The binder covers a patch of helices and neighbouring loops on CinA, the competence/damage-inducible domain protein of Mobiluncus mulieris. The binder is a nanobody, numbered sequentially along its chain, as is the target. All structures and binding effects here are computed predictions, not laboratory measurements.

Target: MNSTTPKPDEPNLGEAMDSPQLVATLLAQLARRGWKLAGAESLTGGMITSTIVDVPGASEVLLGGVVTYTDAIKNQVLGVSETLLETYTAYSGECALAMAAGARKLFGAEIAFAATGVAGPGSDQGFNPGIGFVACVSPSSSRIRSLRLPADWERGRIREAFTRAALDLIHEVLATDTGRNPVLGLPR

Starting nanobody: QVQLVESGGGLVQAGDSLRVSCAGSGFPFGLFAMGWFRQAPGKEREFVASIDFDGSTYYADSVRGRFTISRDNAESMMYLQMNSLKPEDTAVYYCAADLTGTKIATRPSDYDYWGQGTQVTVSS

A model of the two together, with the target as the first chain:
């Protein structure tokens, strides 16, 4: 009775880790760089931030997070433009990217994450549950990842999958970002 | 990977025209505000011009009427046409991108990513 299937080989060391191990790795990498982390959450409702906080050492790295659940609050708190939200909706890569960029500026972090999508159980604005995006913005890169999860997953499972996807994306950004001097030619 | 690459700088005489360009990649160029800033030796970086995603333009008083900002979203390019150049326009010119889409983004703190700059030198 073996319910566990070995995962296929993945391209880096963090791919086989459970979420606490992944977070511990991210925190160590960020601390080595002297980088601070922040985030903006919608459907995940604070779960990404909470998952990071669960790991000892988070206070040295994580500046904070915001839950911007409505379009109006995405605009007011993060500066996500009203025209962007009208054009693409909150359930877009463009919105996820703008949320991450907004969080980065709001908290003064080097790197920020975001998640937005439909948790269900019902559809919203014509999008099925499990559809959405995660984003990560760092000094030299920005990345978006789309999610298309089974629409019949429970709301909590969808939110957990987005949370894991956000953590994976941060890890991928850290593996590739060269890190620019934060004082390069620009007063901060 | 977000990249902003300026080009077209050089040495010109007062009264001449020059066009500098910025090529953007790694972000949805046409949806975001773009800007030009400049920094002369020993001075702080200052706003020159910005262009919103809808094409609306804004200019610092010192360049209004002489400089024209434009964009080509299909080619992911931004331009600054600089006419009637003065020695006071001598600076490194930087392009910048605001990924949140802030309307009227005139402060350096409004911008998320910056190019390396291109030198413009105006001799008298």
């Amino acid at each position: 009775m073996n319910s566990t299937t070995p995962k296929p080989d993945e391209p880096n060391l963090g791919e086989a880790m459970d979420s606490p191990q992944l977070v511990a790795t991210l925190l160590a990498q960020l601390a080595r760089r002297g980088w601070k982390l922040a985030g903006a959450e919608s459907l995940t409702g604070g779960m990404i931030t909470s998952t990071i906080v669960d790991v000892p050492g988070a206070s040295e790295v994580l500046l904070g997070g915001v839950v911007t659940y409505t379009d109006a609050i995405k605009n007011q708190v993060l500066g996500v433009s009203e025209t962007l939200l009208e054009t693409y909706t909150a359930y877009s890569g463009e919105c996820a990217l703008a949320m991450a960029a907004g969080a980065r500026k709001l908290f003064g972090a080097e790197i920020a994450f975001a998640a937005t999508g439909v948790a269900g159980p019902g559809s919203d604005q014509g999008f099925n549950p499990g559809i959405g995006f995660v984003a990560c913005v760092s000094p030299s890169s920005s990345r978006i990842r789309s999610l298309r999860l089974p629409a019949d997953w429970e709301r909590g499972r969808i939110r957990e999958a987005f949370t894991r996807a956000a953590l994976d994306l941060i890890h991928e950004v850290l593996a590739t970002d060269t890190g620019r001097n934060p004082v390069l030619g620009l007063p901060r | 990977q977000v990249q902003l690459v300026e080009s077209g700088g050089g040495l010109v005489q007062a009264g001449d025209s020059l066009r500098v360009s910025c090529a953007g990649s790694g972000f949805p160029f046409g949806l975001f505000a773009m800007g030009w800033f400049r920094q002369a030796p020993g001075k702080e970086r200052e706003f020159v011009a910005s262009i919103d995603f809808d094409g609306s333009t804004y200019y610092a008083d010192s360049v209004r009427g002489r400089f024209t900002i434009s964009r080509d979203n299909a080619e992911s390019m931004m331009y600054l046409q600089m006419n009637s150049l003065k020695p006071e326009d001598t600076a490194v010119y930087y392009c910048a991108a605001d990924l949140t889409g802030t309307k009227i983004a005139t402060r350096p703190s409004d911008y998320d990513y910056w190019g390396q700059g291109t030198q413009v030198t105006v001799s008298s």

Each design edits the incumbent, the best design so far, and is compared with it.

What does D54->K do in CDR2? The modelled interaction gets stronger, and this design becomes the incumbent. The aspartate has no stable contact, while the longer lysine just reaches target T83, and binder L99 gains packing against target A101. No salt bridge appears to explain the charge reversal's benefit.

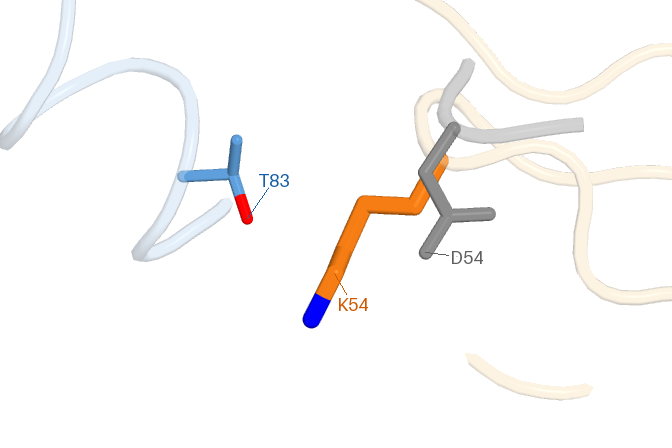
D54->K beside target T83, with the old side chain gray, the new one orange and target residues blue. The close-ups each come from a single predicted structure, whose polar contacts are dashed; the text goes by what most predictions agree on, which may be fewer bonds.

How does T100->I/S109->Y fare in CDR3? The modelled interaction gets weaker. Isoleucine packs more widely, adding target G79, A98 and G102, but gives up threonine's hydrogen bonds to target S81 and K105, which may be the cost. Position 109 only grazes K105 either way.

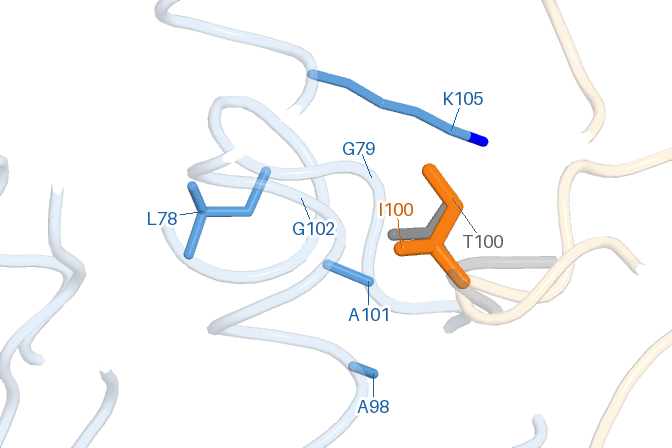
T100->I among target G79, A98, A101, G102 and K105.

What follows from L31->I/P108->L, in CDR1 and CDR3? The modelled interaction gets much stronger, and both edits carry forward. Isoleucine meets target Y88 and E94 as leucine does, and neither residue at 108 holds a contact. Binder F53 gains target Y88 and binder T100 gains target G79, hinting that the loops settle differently, but neither edit can claim the credit.

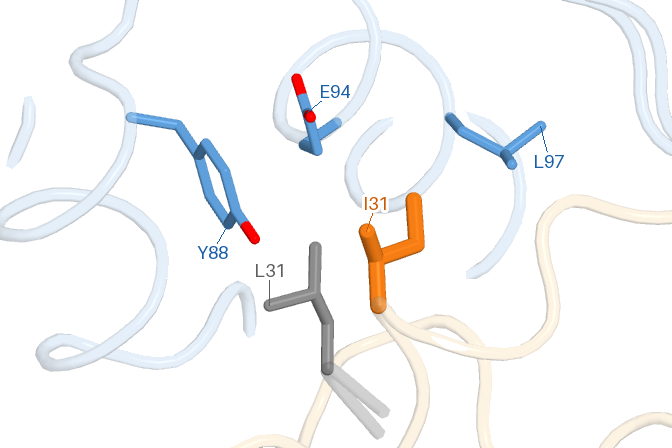
L31->I near target Y88, E94 and L97.

What happens with L99->V/Y113->T in CDR3? The modelled interaction gets much weaker, with no reliable placement of the binder. In the incumbent, L99 rests on target A101 and V137, while Y113 lies against P139 and S140 and hydrogen-bonds to the backbone of S138 and S141. Shortening both plausibly removes too much support.

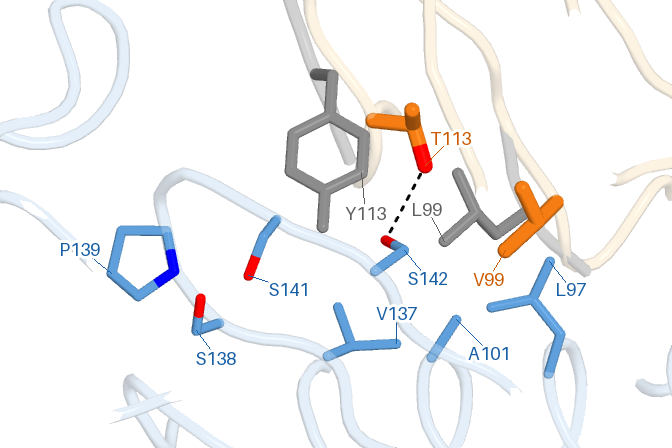
L99->V and Y113->T with target A101, V137 and S138, P139 and S141.

Where does G26->V/D110->G, in CDR1 and CDR3, lead? To a weaker modelled interaction. Position 26 loses its faint touch on target S142, and binder G101 loses its backbone hydrogen bond to target S81. Position 110 keeps its backbone bond to target K105. Moving glycines around may alter loop shape.

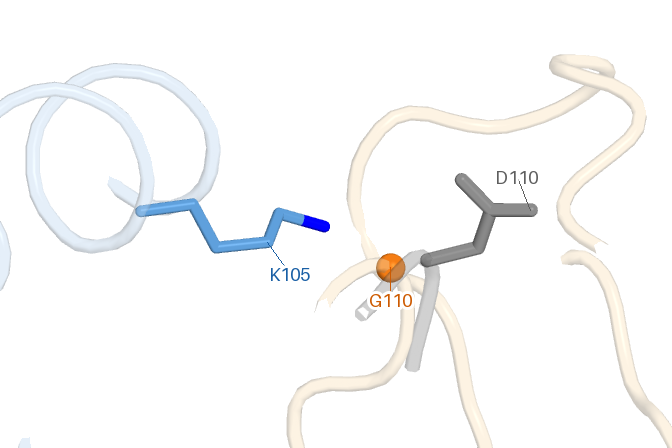
D110->G beside target K105.

What comes of F32->A/F53->L, in CDR1 and CDR2? A much stronger modelled interaction, and a new incumbent. Alanine gives up the ring's contact with target L97. Leucine keeps target T83 but releases L84, T87 and Y88, and binder I31 now reaches L84. Removing bulk may let the loops seat better on these helices, though the edits' shares are unknown.

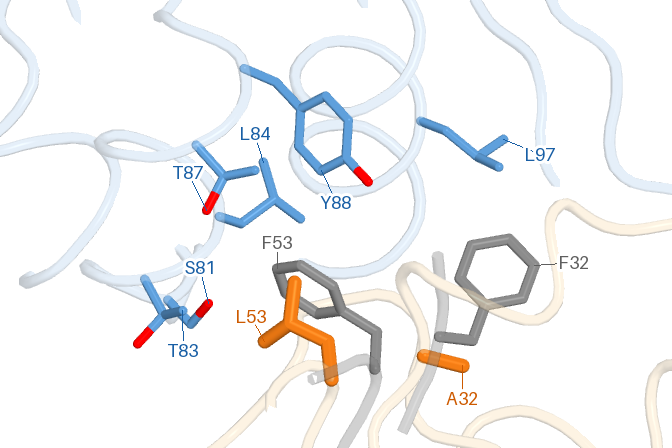
F32->A and F53->L facing target T83, L84, T87, Y88 and L97.

What is the effect of Y113->F in CDR3? The modelled interaction holds about level, and tyrosine stays. Its hydrogen bonds to target S138, S141 and S142 disappear, the ring only brushes that stretch, and binder I31 leaves target L84. The hydroxyl apparently contributes little overall.

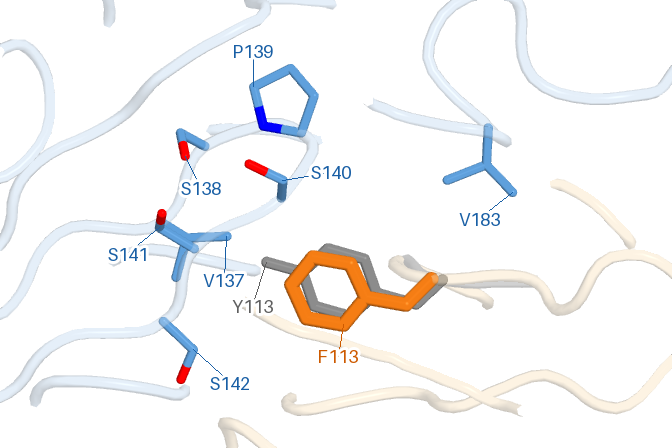
Y113->F along target V137 through S142.

How does I31->F/T100->M, in CDR1 and CDR3, compare? The modelled interaction gets much weaker. Phenylalanine keeps target E94 but loses L84 and Y88, suggesting that a ring fits poorly between these helices. Methionine retains the backbone bond to target S81 and adds packing on G102 and K105. Either edit could be responsible.

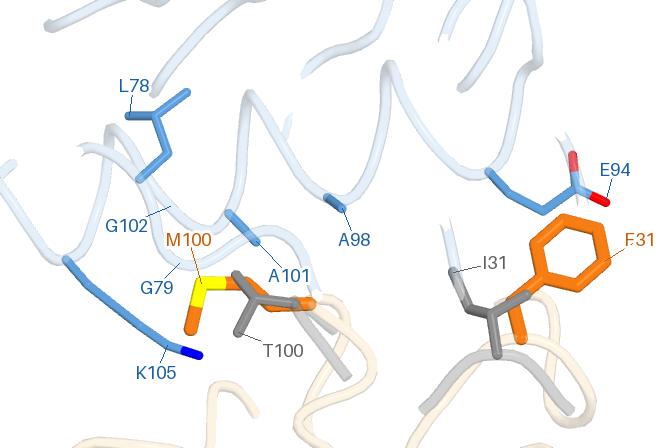
I31->F and T100->M with target G79, E94, A101, G102 and K105.

What does Y111->L/D112->S do in CDR3? It leaves the modelled interaction much weaker. Serine gives up aspartate's salt bridge and packing with target K105, leaving a backbone hydrogen bond to target R104, and binder G101 releases target S81. The missing charge is a likely cause, although position 111, without stable target contact either way, could support the loop.

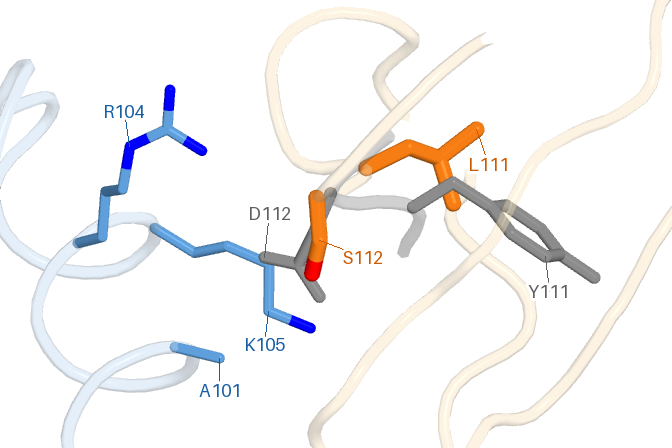
Y111->L and D112->S near target R104 and K105.

And L99->S/T100->L, side by side in CDR3? The modelled interaction gets much weaker. Small, polar serine loses leucine's hydrophobic contact with target L97 and scarcely reaches A101. The new L100 spreads over target L78, V80, A98, G102 and K105, but binder positions 100 and 101 both lose their backbone bonds to target S81, suggesting a displaced loop.

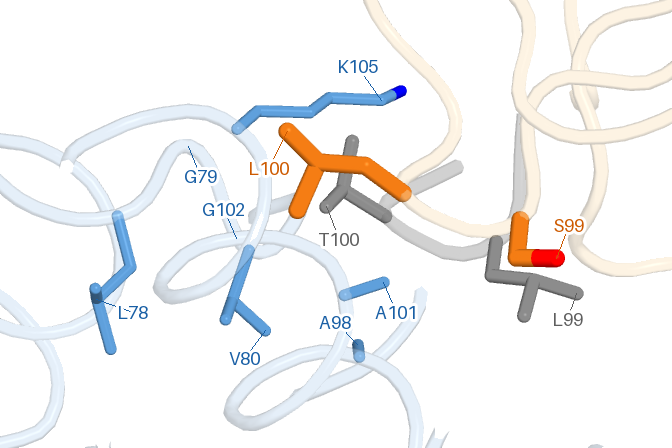
L99->S and T100->L among target L78, V80, A98, A101 and K105.

What results from D98->E/T100->L in CDR3? The modelled interaction gets weaker. Glutamate keeps the charge but loses the salt bridge to target K105, so reach probably matters too. Leucine retains backbone bonding to target S81 and adds A98, while binder D112 stops packing against K105.

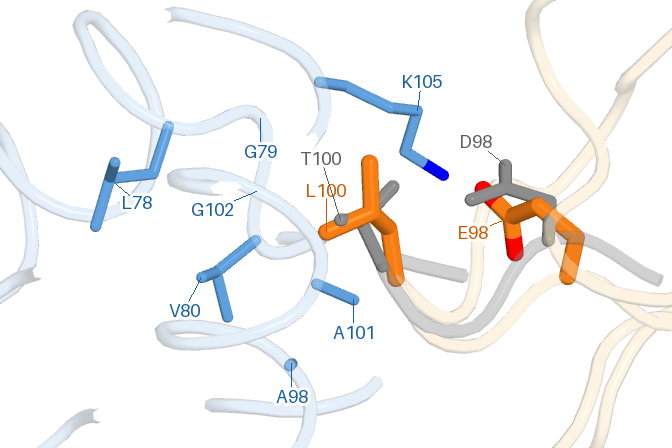
D98->E and T100->L near target G79, A98, A101 and K105.

How does G101->S/D112->F play out in CDR3? The modelled interaction becomes much weaker. Serine loses glycine's backbone bond to target S81. Phenylalanine packs against target R104, S138 and P139 but cannot form the salt bridge to K105. The new packing seems a poor trade for those polar links.

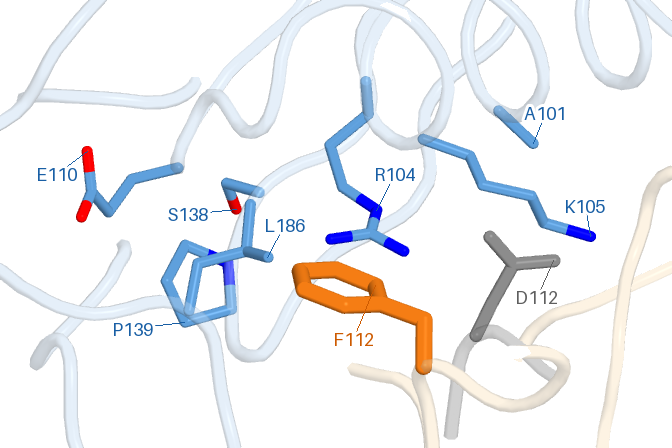
D112->F with target R104, K105, S138 and P139.

What about L99->F/T102->L in CDR3? The modelled interaction gets weaker. Phenylalanine covers the same target residues as leucine, L97 and A101, and position 102 still only skims the target near S81. Binder I31 loses target L84, but the contacts offer little further explanation.

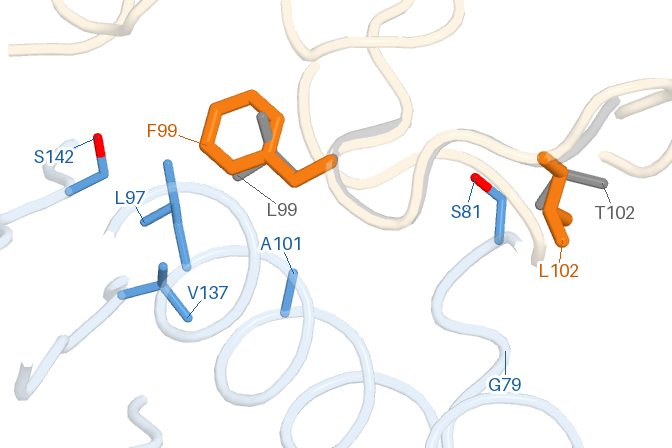
L99->F and T102->L near target G79, S81, L97 and A101.

What does D110->Q/Y113->A bring in CDR3? A weaker modelled interaction. Glutamine preserves the backbone bond to target K105. Alanine abandons the target's S138 to S142 stretch and only brushes V183 and L184, while binder L99 leaves target L97. Since phenylalanine is tolerated at 113, losing the ring is a plausible cause.

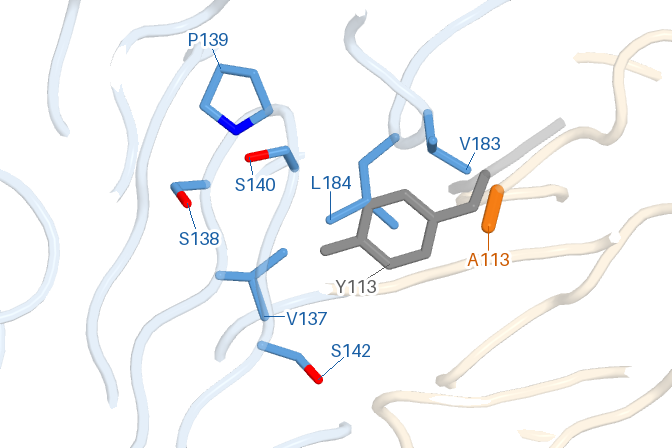
Y113->A with target S138, P139, S142, V183 and L184.

What does T100->M do alone? The modelled interaction gets weaker. Methionine keeps this CDR3 position's packing on target G79 and A101 and its backbone bonding to S81, and adds G102 and K105, while binder I31 loses target L84. Extra bulk here may shift the binder's fit elsewhere.

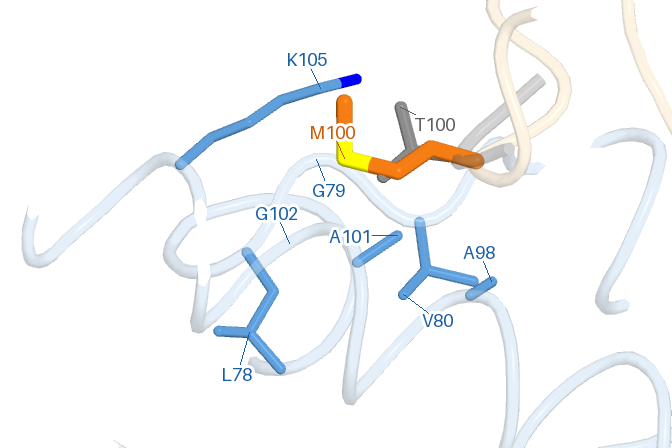
T100->M among target G79, A101, G102 and K105.

How does T102->H/Y113->S turn out in CDR3? The modelled interaction gets much weaker. Histidine only grazes target G79, S81 and K105, and binder G101 loses its bond to S81. Serine holds none of tyrosine's contacts along target S138 to S142, again suggesting a need for the ring, though histidine may share the blame.

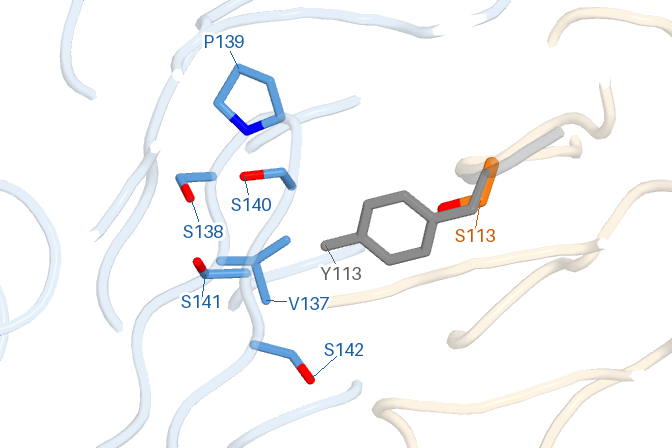
Y113->S along target V137 through S142.

What does T100->L do alone? It makes the modelled interaction much weaker. Leucine keeps the backbone bond to target S81 and trades A101 for V80, A98, G102 and K105. However, binder G101 loses its bond to S81 and binder D112 its packing on K105. As with isoleucine and methionine, a larger hydrophobic side chain touches more yet seems to fit CDR3 less well.

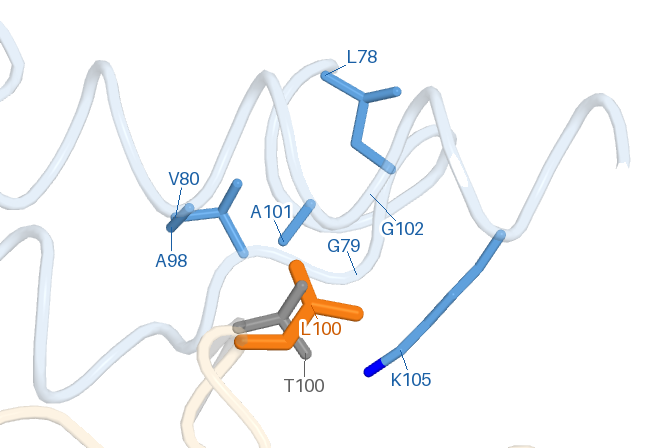
T100->L among target G79, V80, A98, G102 and K105.

The best design carries L31->I/F32->A/F53->L/D54->K/P108->L. Its modelled interaction is much stronger than the starting nanobody's, and its interface is predicted with confidence.

Final nanobody: QVQLVESGGGLVQAGDSLRVSCAGSGFPFGIAAMGWFRQAPGKEREFVASIDLKGSTYYADSVRGRFTISRDNAESMMYLQMNSLKPEDTAVYYCAADLTGTKIATRLSDYDYWGQGTQVTVSS

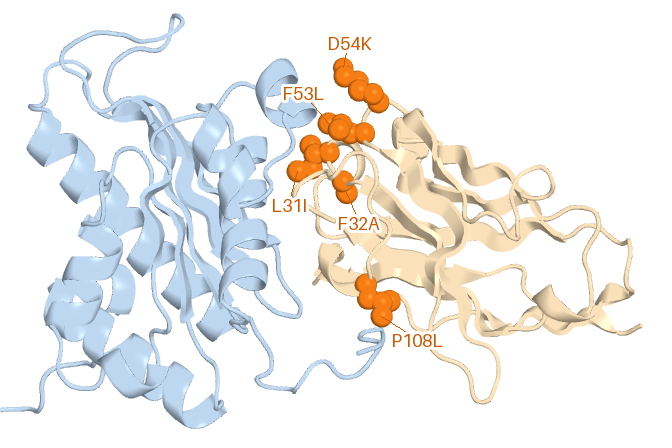
The final complex, with the target pale blue, the binder pale orange and side chains that differ from the start as orange spheres.

For this target, the predictions favor moderate side chains against the helices: binder I31 on target L84, Y88 and E94, binder L53 and K54 at target T83, a small residue at binder 32, and binder L99 on target L97 and A101. They favor compact threonine at binder 100 and glycine at 101, whose backbones bond to target S81. Target K105 is best met by aspartates at binder 98 and 112, and the target's S138 to S142 stretch by an aromatic ring at binder 113, either tyrosine or phenylalanine.

The clearest thing to avoid is a larger hydrophobic residue at binder 100, where single edits isolate the predicted penalty. Paired edits also argue, less directly, against rings at binder 31, 32 and 53, replacing L99 or either salt-bridging aspartate, and shrinking 113. Additional packing tends not to pay when it disturbs the binder's hold on target S81 and K105.